Nanobody mutations against an OmpH family protein

Target, an OmpH family outer membrane protein from Saprospiraceae: MKNFNIPFVLVCMLLMTYACKEAGSSAAQPAAEGTGIKIAYVNGDSILTNYKEFKKESEAMEIKQRKAEEQLQSKGAALEKEIMAYQQKAQTGTMTGKEMEAREKYLSTRQEAIMAERDKMAQEIMSETAQINKRLQAVMQEKLNEIKKQEGYDFILSYIEGGQVLVANEKYDITEKVLKALNEGDAPSTTTDTTAKK

Starting binder, a nanobody (VHH): QVQLVESGGGLVQAGGSLRLSCAASGRTFSNYWMGWFRQAPGKERDIVAAISRSGGLTYYADSVKGRFTISRDNAKNTVYLQMNSLKPEDTAVYYCNAWTLLSGPGSGGGSWGQGTQVTVSS

Backbone model:
Amino acid sequence: MKNFNIPFVLVCMLLMTYACKEAGSSAAQPAAEGTGIKIAYVNGDSILTNYKEFKKESEAMEIKQRKAEEQLQSKGAALEKEIMAYQQKAQTGTMTGKEMEAREKYLSTRQEAIMAERDKMAQEIMSETAQINKRLQAVMQEKLNEIKKQEGYDFILSYIEGGQVLVANEKYDITEKVLKALNEGDAPSTTTDTTAKK
Amino acid sequence: QVQLVESGGGLVQAGGSLRLSCAASGRTFSNYWMGWFRQAPGKERDIVAAISRSGGLTYYADSVKGRFTISRDNAKNTVYLQMNSLKPEDTAVYYCNAWTLLSGPGSGGGSWGQGTQVTVSS
């Protein structure tokens, strides 16, 4: 269970801890600009959509899941066919009670094996995706820390619909800078917004 | 993002049955793995069962294998948990959760419902 509580959207969980600064001033008139703190935010949904490594890993895992489901469906269909054949033969009255008991045990054992395999494949896929998510979150955290240090941000907030940041001025959006760093492996060197507005 | 509403909880005697439902709103229900989690007082929220997008893969925690069955109806945007042979140890708030393959089950930014209380008396 704990492995499944490490969401890829951990950026969204890096919630603001600067609330005391927001509450302590007479609230800067229009925006918090010029209050002595430097704030940015990243759009969590845009990261999930445009982060190439996340997309690549997601596609690979979808293929793996589809193959597992196809394999299990095939085994299930084969077992259903054997069960139907047994039921038809049993109705002919040509099987002894011992023969029927042995066949039913065999079919039951086959069904239990398929159910166990389904559980194991689901667990493996969930475990592998949790490991991939943890790794990608660590990479994102590393890049965010680098950008924070390079640009002098005090906070980099996660913006996702339904999250803690309800509205935000687009001038603080560094999503494209973060994406460039994630997708090319380099952080921008200096000024904010050098990657241009889009 | 999908909104989730759990229902079907209640008070039941040990050995009894309940069927939980989780209704999803949103047009992407079929893109999500779905799962049931439970949280007893003072404990962490633990996975109980999970089901893949198509329903072709299912997972159960050891404590519920053979007693609980997860299923889904993508046409109705609903996931179910049939709980049989209930024990006092099953007493908890039950939550459903939806996740995409790499967002992972139980994600903090994922979709959680408000939960439904299940109480099993001895």

The site lies on two helical stretches of the target, roughly Phe54 to Leu72 and Arg118 to Leu136, where hydrophobic side chains sit among acidic and other polar ones. The starting nanobody meets it with all three binding loops (CDR1, CDR2 and CDR3) and some framework. Residues are numbered sequentially along each chain, not by an antibody scheme.

All structures and binding effects described here are predicted, not measured. Each step makes one binder mutation in the working design, the best design so far, and only improvements are carried forward.

1. What happens on mutating leucine 57 to glutamate in CDR2, where the leucine rests against the target's Glu69? The mutation is predicted to be strongly deleterious. The variant has no reliable bound arrangement, so its contacts cannot be read. A likely reason is that it gives up a hydrophobic contact and places a negative charge beside another.

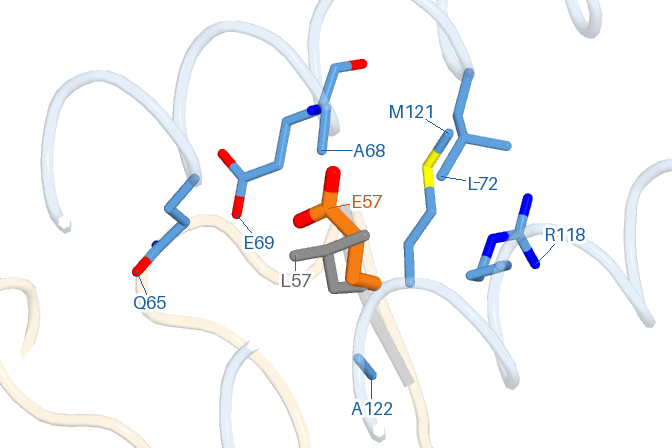
Leucine 57 to glutamate, overlaid on the earlier pose, with the old side chain gray, the new one orange and target residues such as Glu69 and Ala122 blue. Dashes in these pictures mark polar contacts in a single prediction; a bond that most other predictions lack is treated as absent in the text.

2. The binder's Tyr59, also in CDR2, lies against target Gln123 and Met126. What does tyrosine 59 to arginine do? It is predicted to be beneficial, and Arg59 enters the working design. The binder shifts, and the arginine lies along target Asp119 and Gln123. No salt bridge appears, so the gain may come from replacing a rigid ring with a side chain that is easier to accommodate.

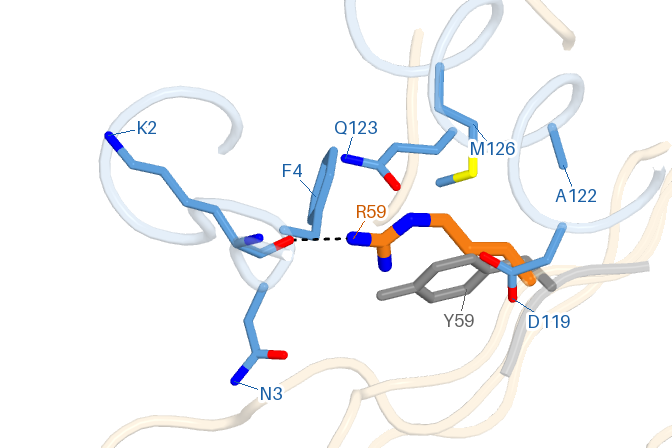
Tyrosine 59 to arginine, with target Asp119, Gln123 and Met126.

3. With that arginine touching target Asp119 and Gln123, how does arginine 59 to threonine compare? The predicted effect is neutral, and Arg59 stays. In a shifted pose, threonine hydrogen-bonds to both residues and also touches target Ala122. Since a small polar residue does about as well, a positive charge seems unnecessary here.

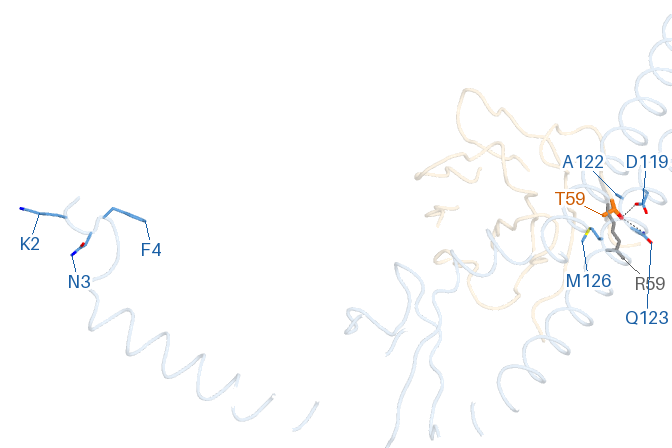
Arginine 59 to threonine, with target Asp119, Ala122 and Gln123.

4. In CDR2, Thr58 touches target Arg118 and forms a backbone-to-backbone hydrogen bond with target Asp119. What follows from threonine 58 to alanine? This mutation is predicted to be beneficial and is carried forward. Alanine loses the Arg118 contact but keeps the backbone bond. As the pose shifts, the backbone of binder Gly55 bonds to Arg118, and binder Arg59 reaches target Met126. The smaller side chain probably lets the loop settle better against the helix.

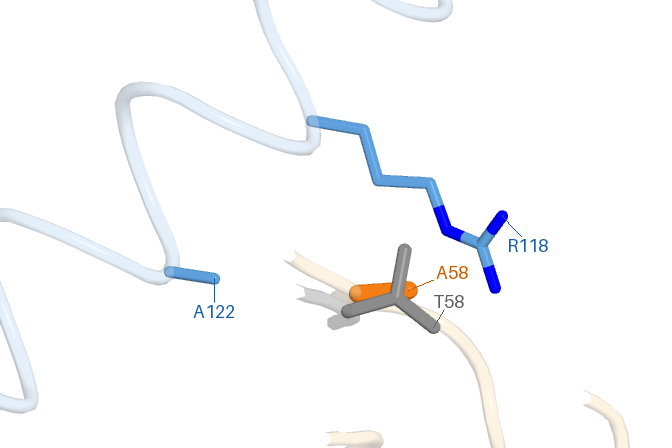
Threonine 58 to alanine, with target Arg118 and Ala122.

5. In CDR3, Leu101 spans both helical stretches, touching target Met61, Glu62, Gln65, Ile125 and Thr129. How does leucine 101 to phenylalanine fare? It is predicted to be strongly deleterious. The ring keeps Met61 and Thr129 but moves toward target Glu57, Ser58 and Ile132, and its backbone bonds to target Asn133. Although binder Leu102 gains target Leu48, CDR2 loses contacts, including the bond from binder Ala58 to target Asp119. Making room for the ring appears to disturb the other loop.

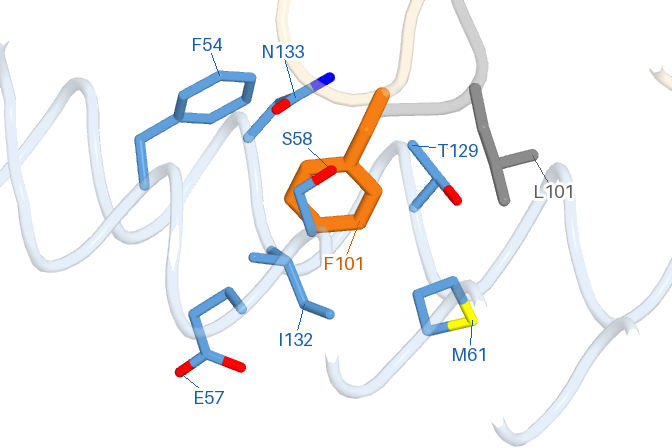
Leucine 101 to phenylalanine, with target Met61, Thr129 and Ile132.

6. What about leucine 102 to serine, at a CDR3 position nestled among target Phe54, Glu57, Ser58, Thr129 and Ile132? The prediction is deleterious. Of those partners, serine keeps only Phe54. New contacts elsewhere in CDR3 come with losses, as binder Arg59 leaves target Ala122 and Met126. A small polar side chain probably cannot cover this partly hydrophobic patch as leucine does.

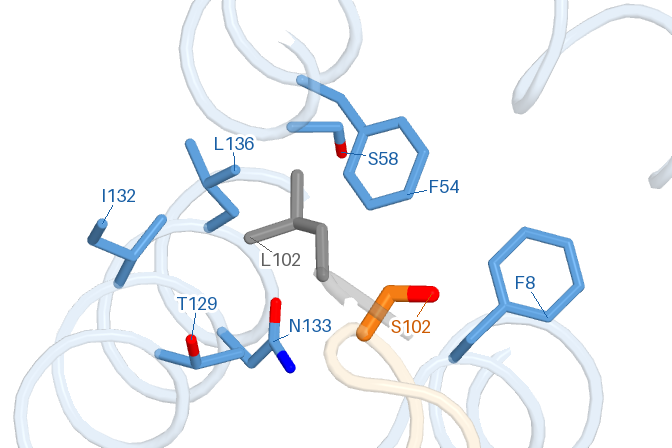
Leucine 102 to serine, with target Phe54, Thr129 and Ile132.

7. Farther along CDR3, Gly108 has no lasting contact with the target. What is the effect of glycine 108 to lysine? The mutation is predicted to be deleterious. Lysine finds no steady partner either. Binder Pro105 gains target Met126, while binder Arg59 and Leu101 lose target Ala122 and Gln65, respectively. The cost is presumably indirect, perhaps through a change in loop shape.

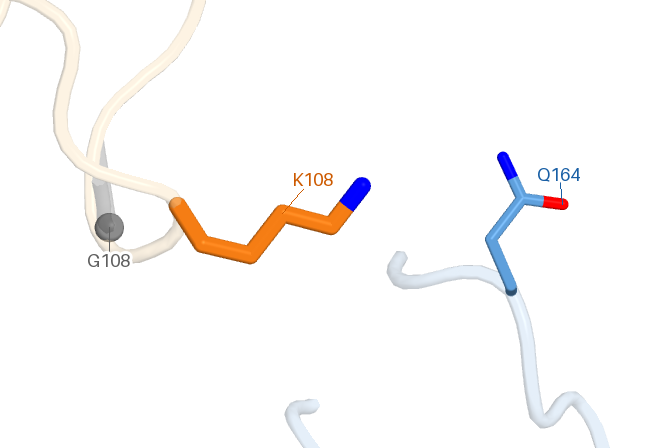
Glycine 108 to lysine, overlaid in the new pose, with target Gln164.

8. Its neighbor Ser107 also makes no consistent contact with the target. What does serine 107 to proline bring? It is predicted to be neutral, so the serine remains. Proline does not engage the target, and the loop apparently tolerates its more restricted backbone at this position.

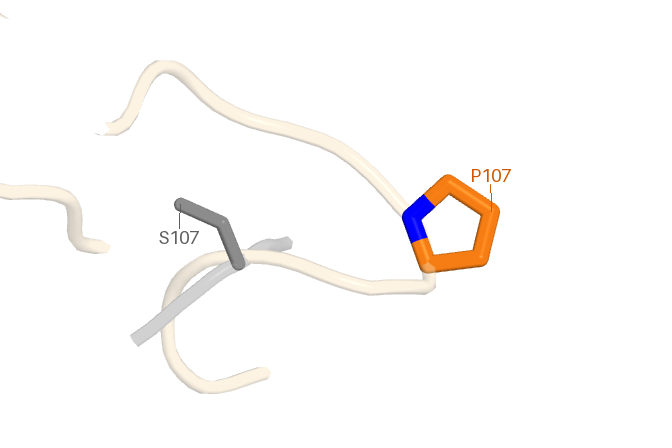
Serine 107 to proline, overlaid in the new pose, with no target residue near enough to draw.

9. Back in CDR2, Ser52 hydrogen-bonds to target Glu69. What comes of serine 52 to arginine? The predicted effect is strongly deleterious, and the binder can no longer be placed with confidence. Arginine can pair with glutamate in principle, but it is probably far too long for a spot where a short hydroxyl already reaches its partner.

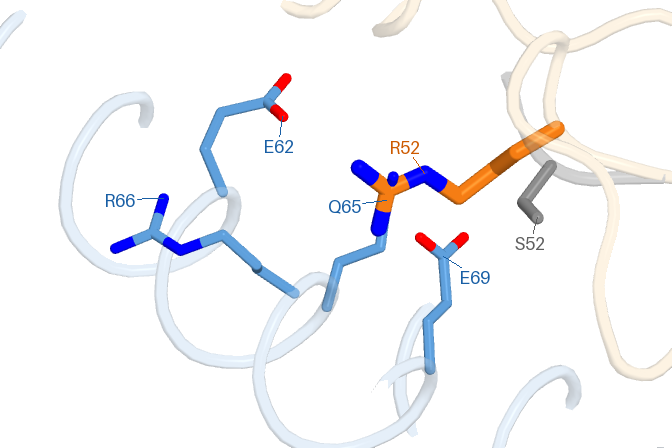
Serine 52 to arginine, overlaid on the earlier pose, with target Gln65, Arg66 and Glu69.

10. How does the design respond to glycine 55 to serine, where the CDR2 backbone hydrogen-bonds to target Arg118? This mutation is predicted to be strongly deleterious, leaving no trustworthy pose to inspect. Glycine can adopt backbone angles that are costly for other residues, and this turn may need them to present its backbone to the target.

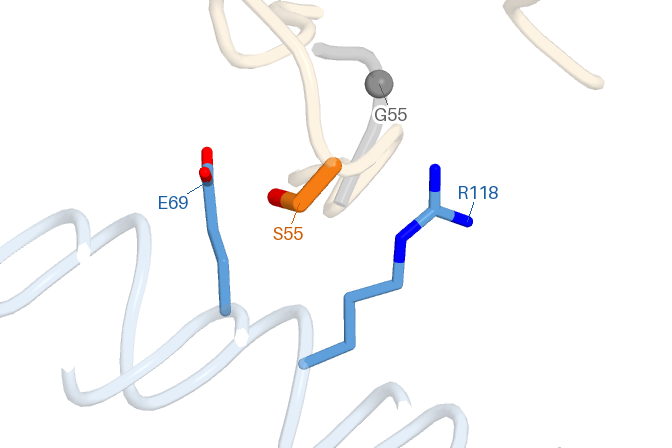
Glycine 55 to serine, overlaid on the earlier pose, with target Glu69 and Arg118.

11. The binder's Leu101 still touches target Met61, Glu62, Gln65, Ile125 and Thr129. What if the mutation is leucine 101 to proline? It is predicted to be deleterious. Proline makes only a backbone hydrogen bond to Thr129, and binder Ala58 loses its bond to target Asp119. Together with the phenylalanine result, this suggests that the position needs leucine's reach and shape, beyond simply being nonpolar.

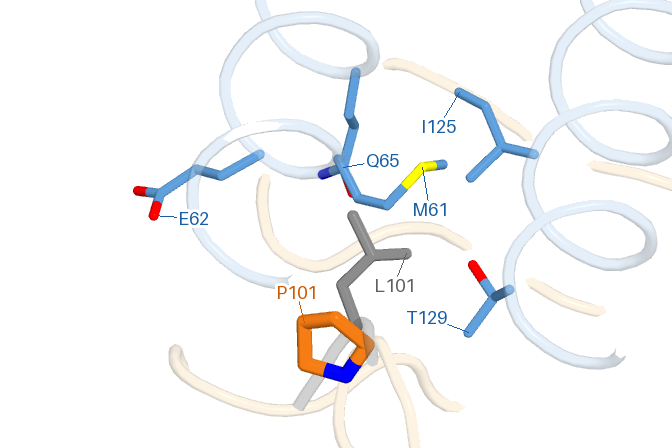
Leucine 101 to proline, with target Met61, Ile125 and Thr129.

12. In CDR2, Gly56 bonds through its backbone to target Arg118. Where does glycine 56 to asparagine lead? The predicted result is deleterious. Asparagine keeps that bond and adds a contact with target Glu69, but binder Arg59 loses target Ala122 and Met126. The added side chain may nudge the loop enough to cost more than it contributes.

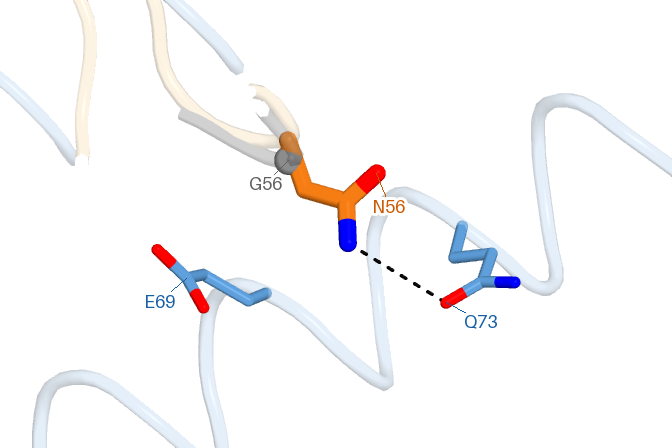
Glycine 56 to asparagine, with target Glu69 and Gln73.

13. The binder's Leu57 now sits against target Ala68, Glu69 and Ala122. What happens with leucine 57 to isoleucine? The mutation is predicted to be strongly deleterious. Isoleucine keeps Glu69 and Ala122 but loses Ala68, and the pose shifts, parting binder Arg59 from target Ala122 and binder Leu101 from target Gln65. The two isomers are similarly hydrophobic, so isoleucine's branch next to the backbone is the likely misfit.

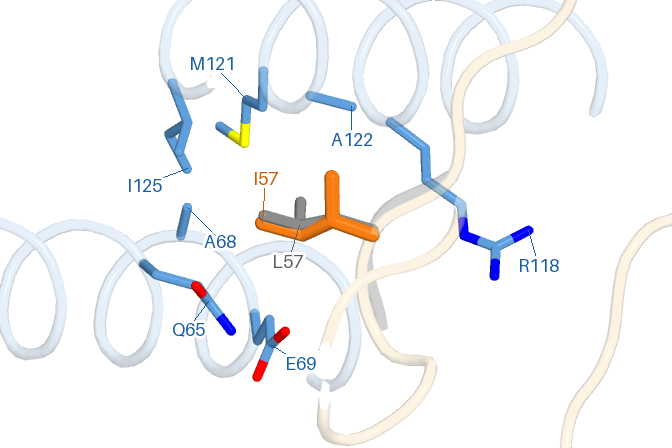
Leucine 57 to isoleucine, with target Ala68, Glu69 and Ala122.

14. In CDR2, Arg53 forms a salt bridge with target Glu62. How does arginine 53 to glutamine turn out? It is predicted to be beneficial, and Gln53 joins the working design. Glutamine hydrogen-bonds to target Gln65 instead, while binder Leu57 loses its contact with target Ala68. Surface salt bridges often contribute little because water competes for both charges, so the shorter, uncharged side chain may make its bond at less cost.

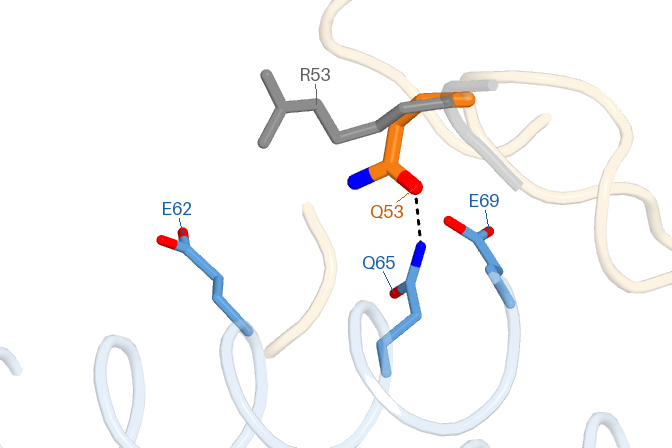
Arginine 53 to glutamine, with target Glu62, Gln65 and Glu69.

15. In this working design, Leu57 touches target Glu69 and Ala122. What does leucine 57 to aspartate do? The prediction is strongly deleterious, and no dependable pose emerges. As with glutamate, the probable causes are lost hydrophobic packing and an acidic group placed near the target's Glu69.

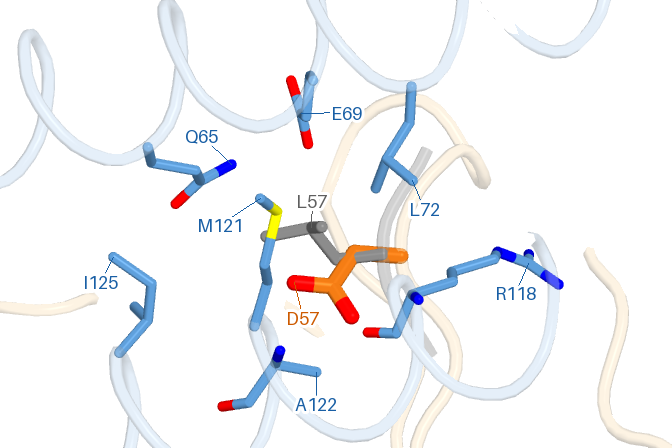
Leucine 57 to aspartate, overlaid on the earlier pose, with target Glu69 and Ala122.

16. How does leucine 57 to isoleucine fare now that the binder carries Gln53 and the leucine rests on target Glu69 and Ala122? Once again it is predicted to be strongly deleterious, this time without a convincing bound arrangement. The same outcome in both backgrounds supports the inference that side-chain shape matters here.

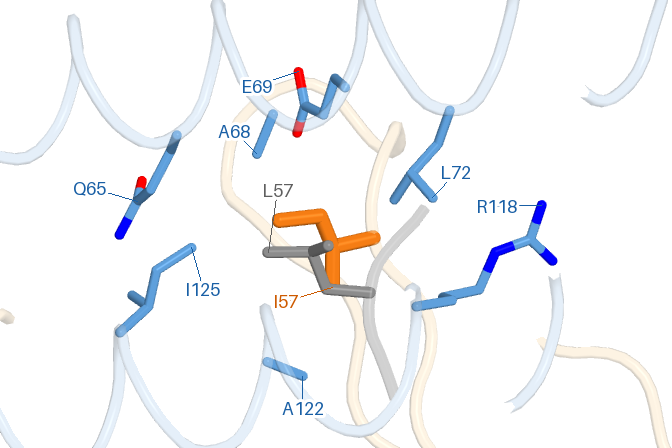
Leucine 57 to isoleucine, overlaid on the earlier pose, with target Glu69, Leu72 and Ala122.

17. In CDR3, Ser107 now touches Pro7, in a loop near the target's N terminus. What results from serine 107 to glycine? The mutation is predicted to be neutral and is not kept. Glycine holds no steady contact with the target, which suggests that touching Pro7 contributes little.

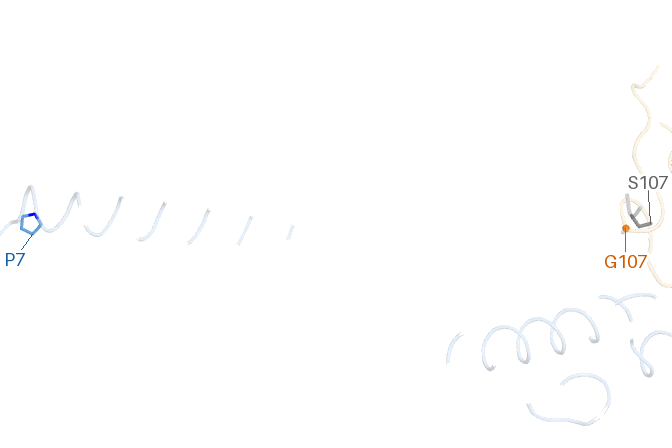
Serine 107 to glycine, with target Pro7.

The best design overall is: QVQLVESGGGLVQAGGSLRLSCAASGRTFSNYWMGWFRQAPGKERDIVAAISQSGGLARYADSVKGRFTISRDNAKNTVYLQMNSLKPEDTAVYYCNAWTLLSGPGSGGGSWGQGTQVTVSS

It carries arginine 53 to glutamine, threonine 58 to alanine and tyrosine 59 to arginine, all in CDR2. It is predicted to be far better than the starting nanobody, and its interface is modelled with confidence.

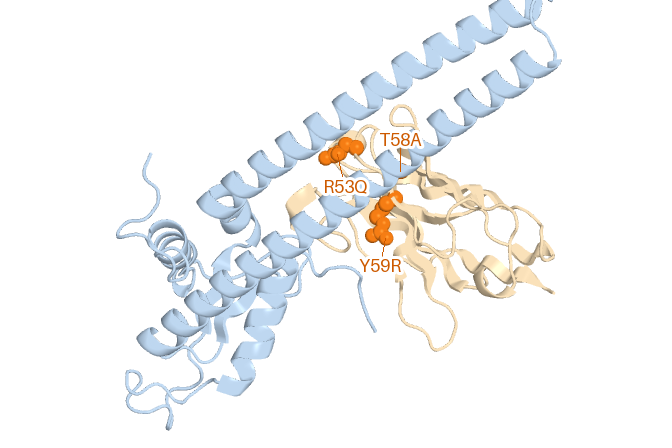
The final complex, with the target pale blue, the binder pale orange and the side chains that differ from the start as orange spheres.

Against this target, the predictions favor a binder whose CDR2 fits closely against the helices and whose leucines at 57, 101 and 102 stay in place. Binder Leu57 lies between target Glu69 and Ala122, Leu101 bridges target Met61 and Thr129, and Leu102 covers target Phe54 and Ile132. Every replacement tried at these positions is predicted to be deleterious. Binder Trp33 against target Gln65, Ile125 and Met126, and binder Lys65 paired with target Asp119, also form part of the modelled interface, though no step tests them.

Within CDR2, the predictions favor a short hydrogen-bonding residue at 52 for target Glu69, and glycines at 55 and 56 whose backbones meet target Arg118. Position 58 does better with a small side chain as its backbone bonds to target Asp119, and 53 with an uncharged amide that reaches target Gln65. At 59, arginine is preferred to tyrosine, and threonine does about as well as arginine.

The predictions argue against acids or branching next to the backbone at binder position 57, a long charged side chain at 52, phenylalanine or proline at 101, and a small polar residue at 102. Position 107 tolerates both replacements tried, whereas 108 does better as glycine than as lysine despite having no steady contact. Overall, preserving the fit of the loops appears to count for more than adding charges that complement this acidic site.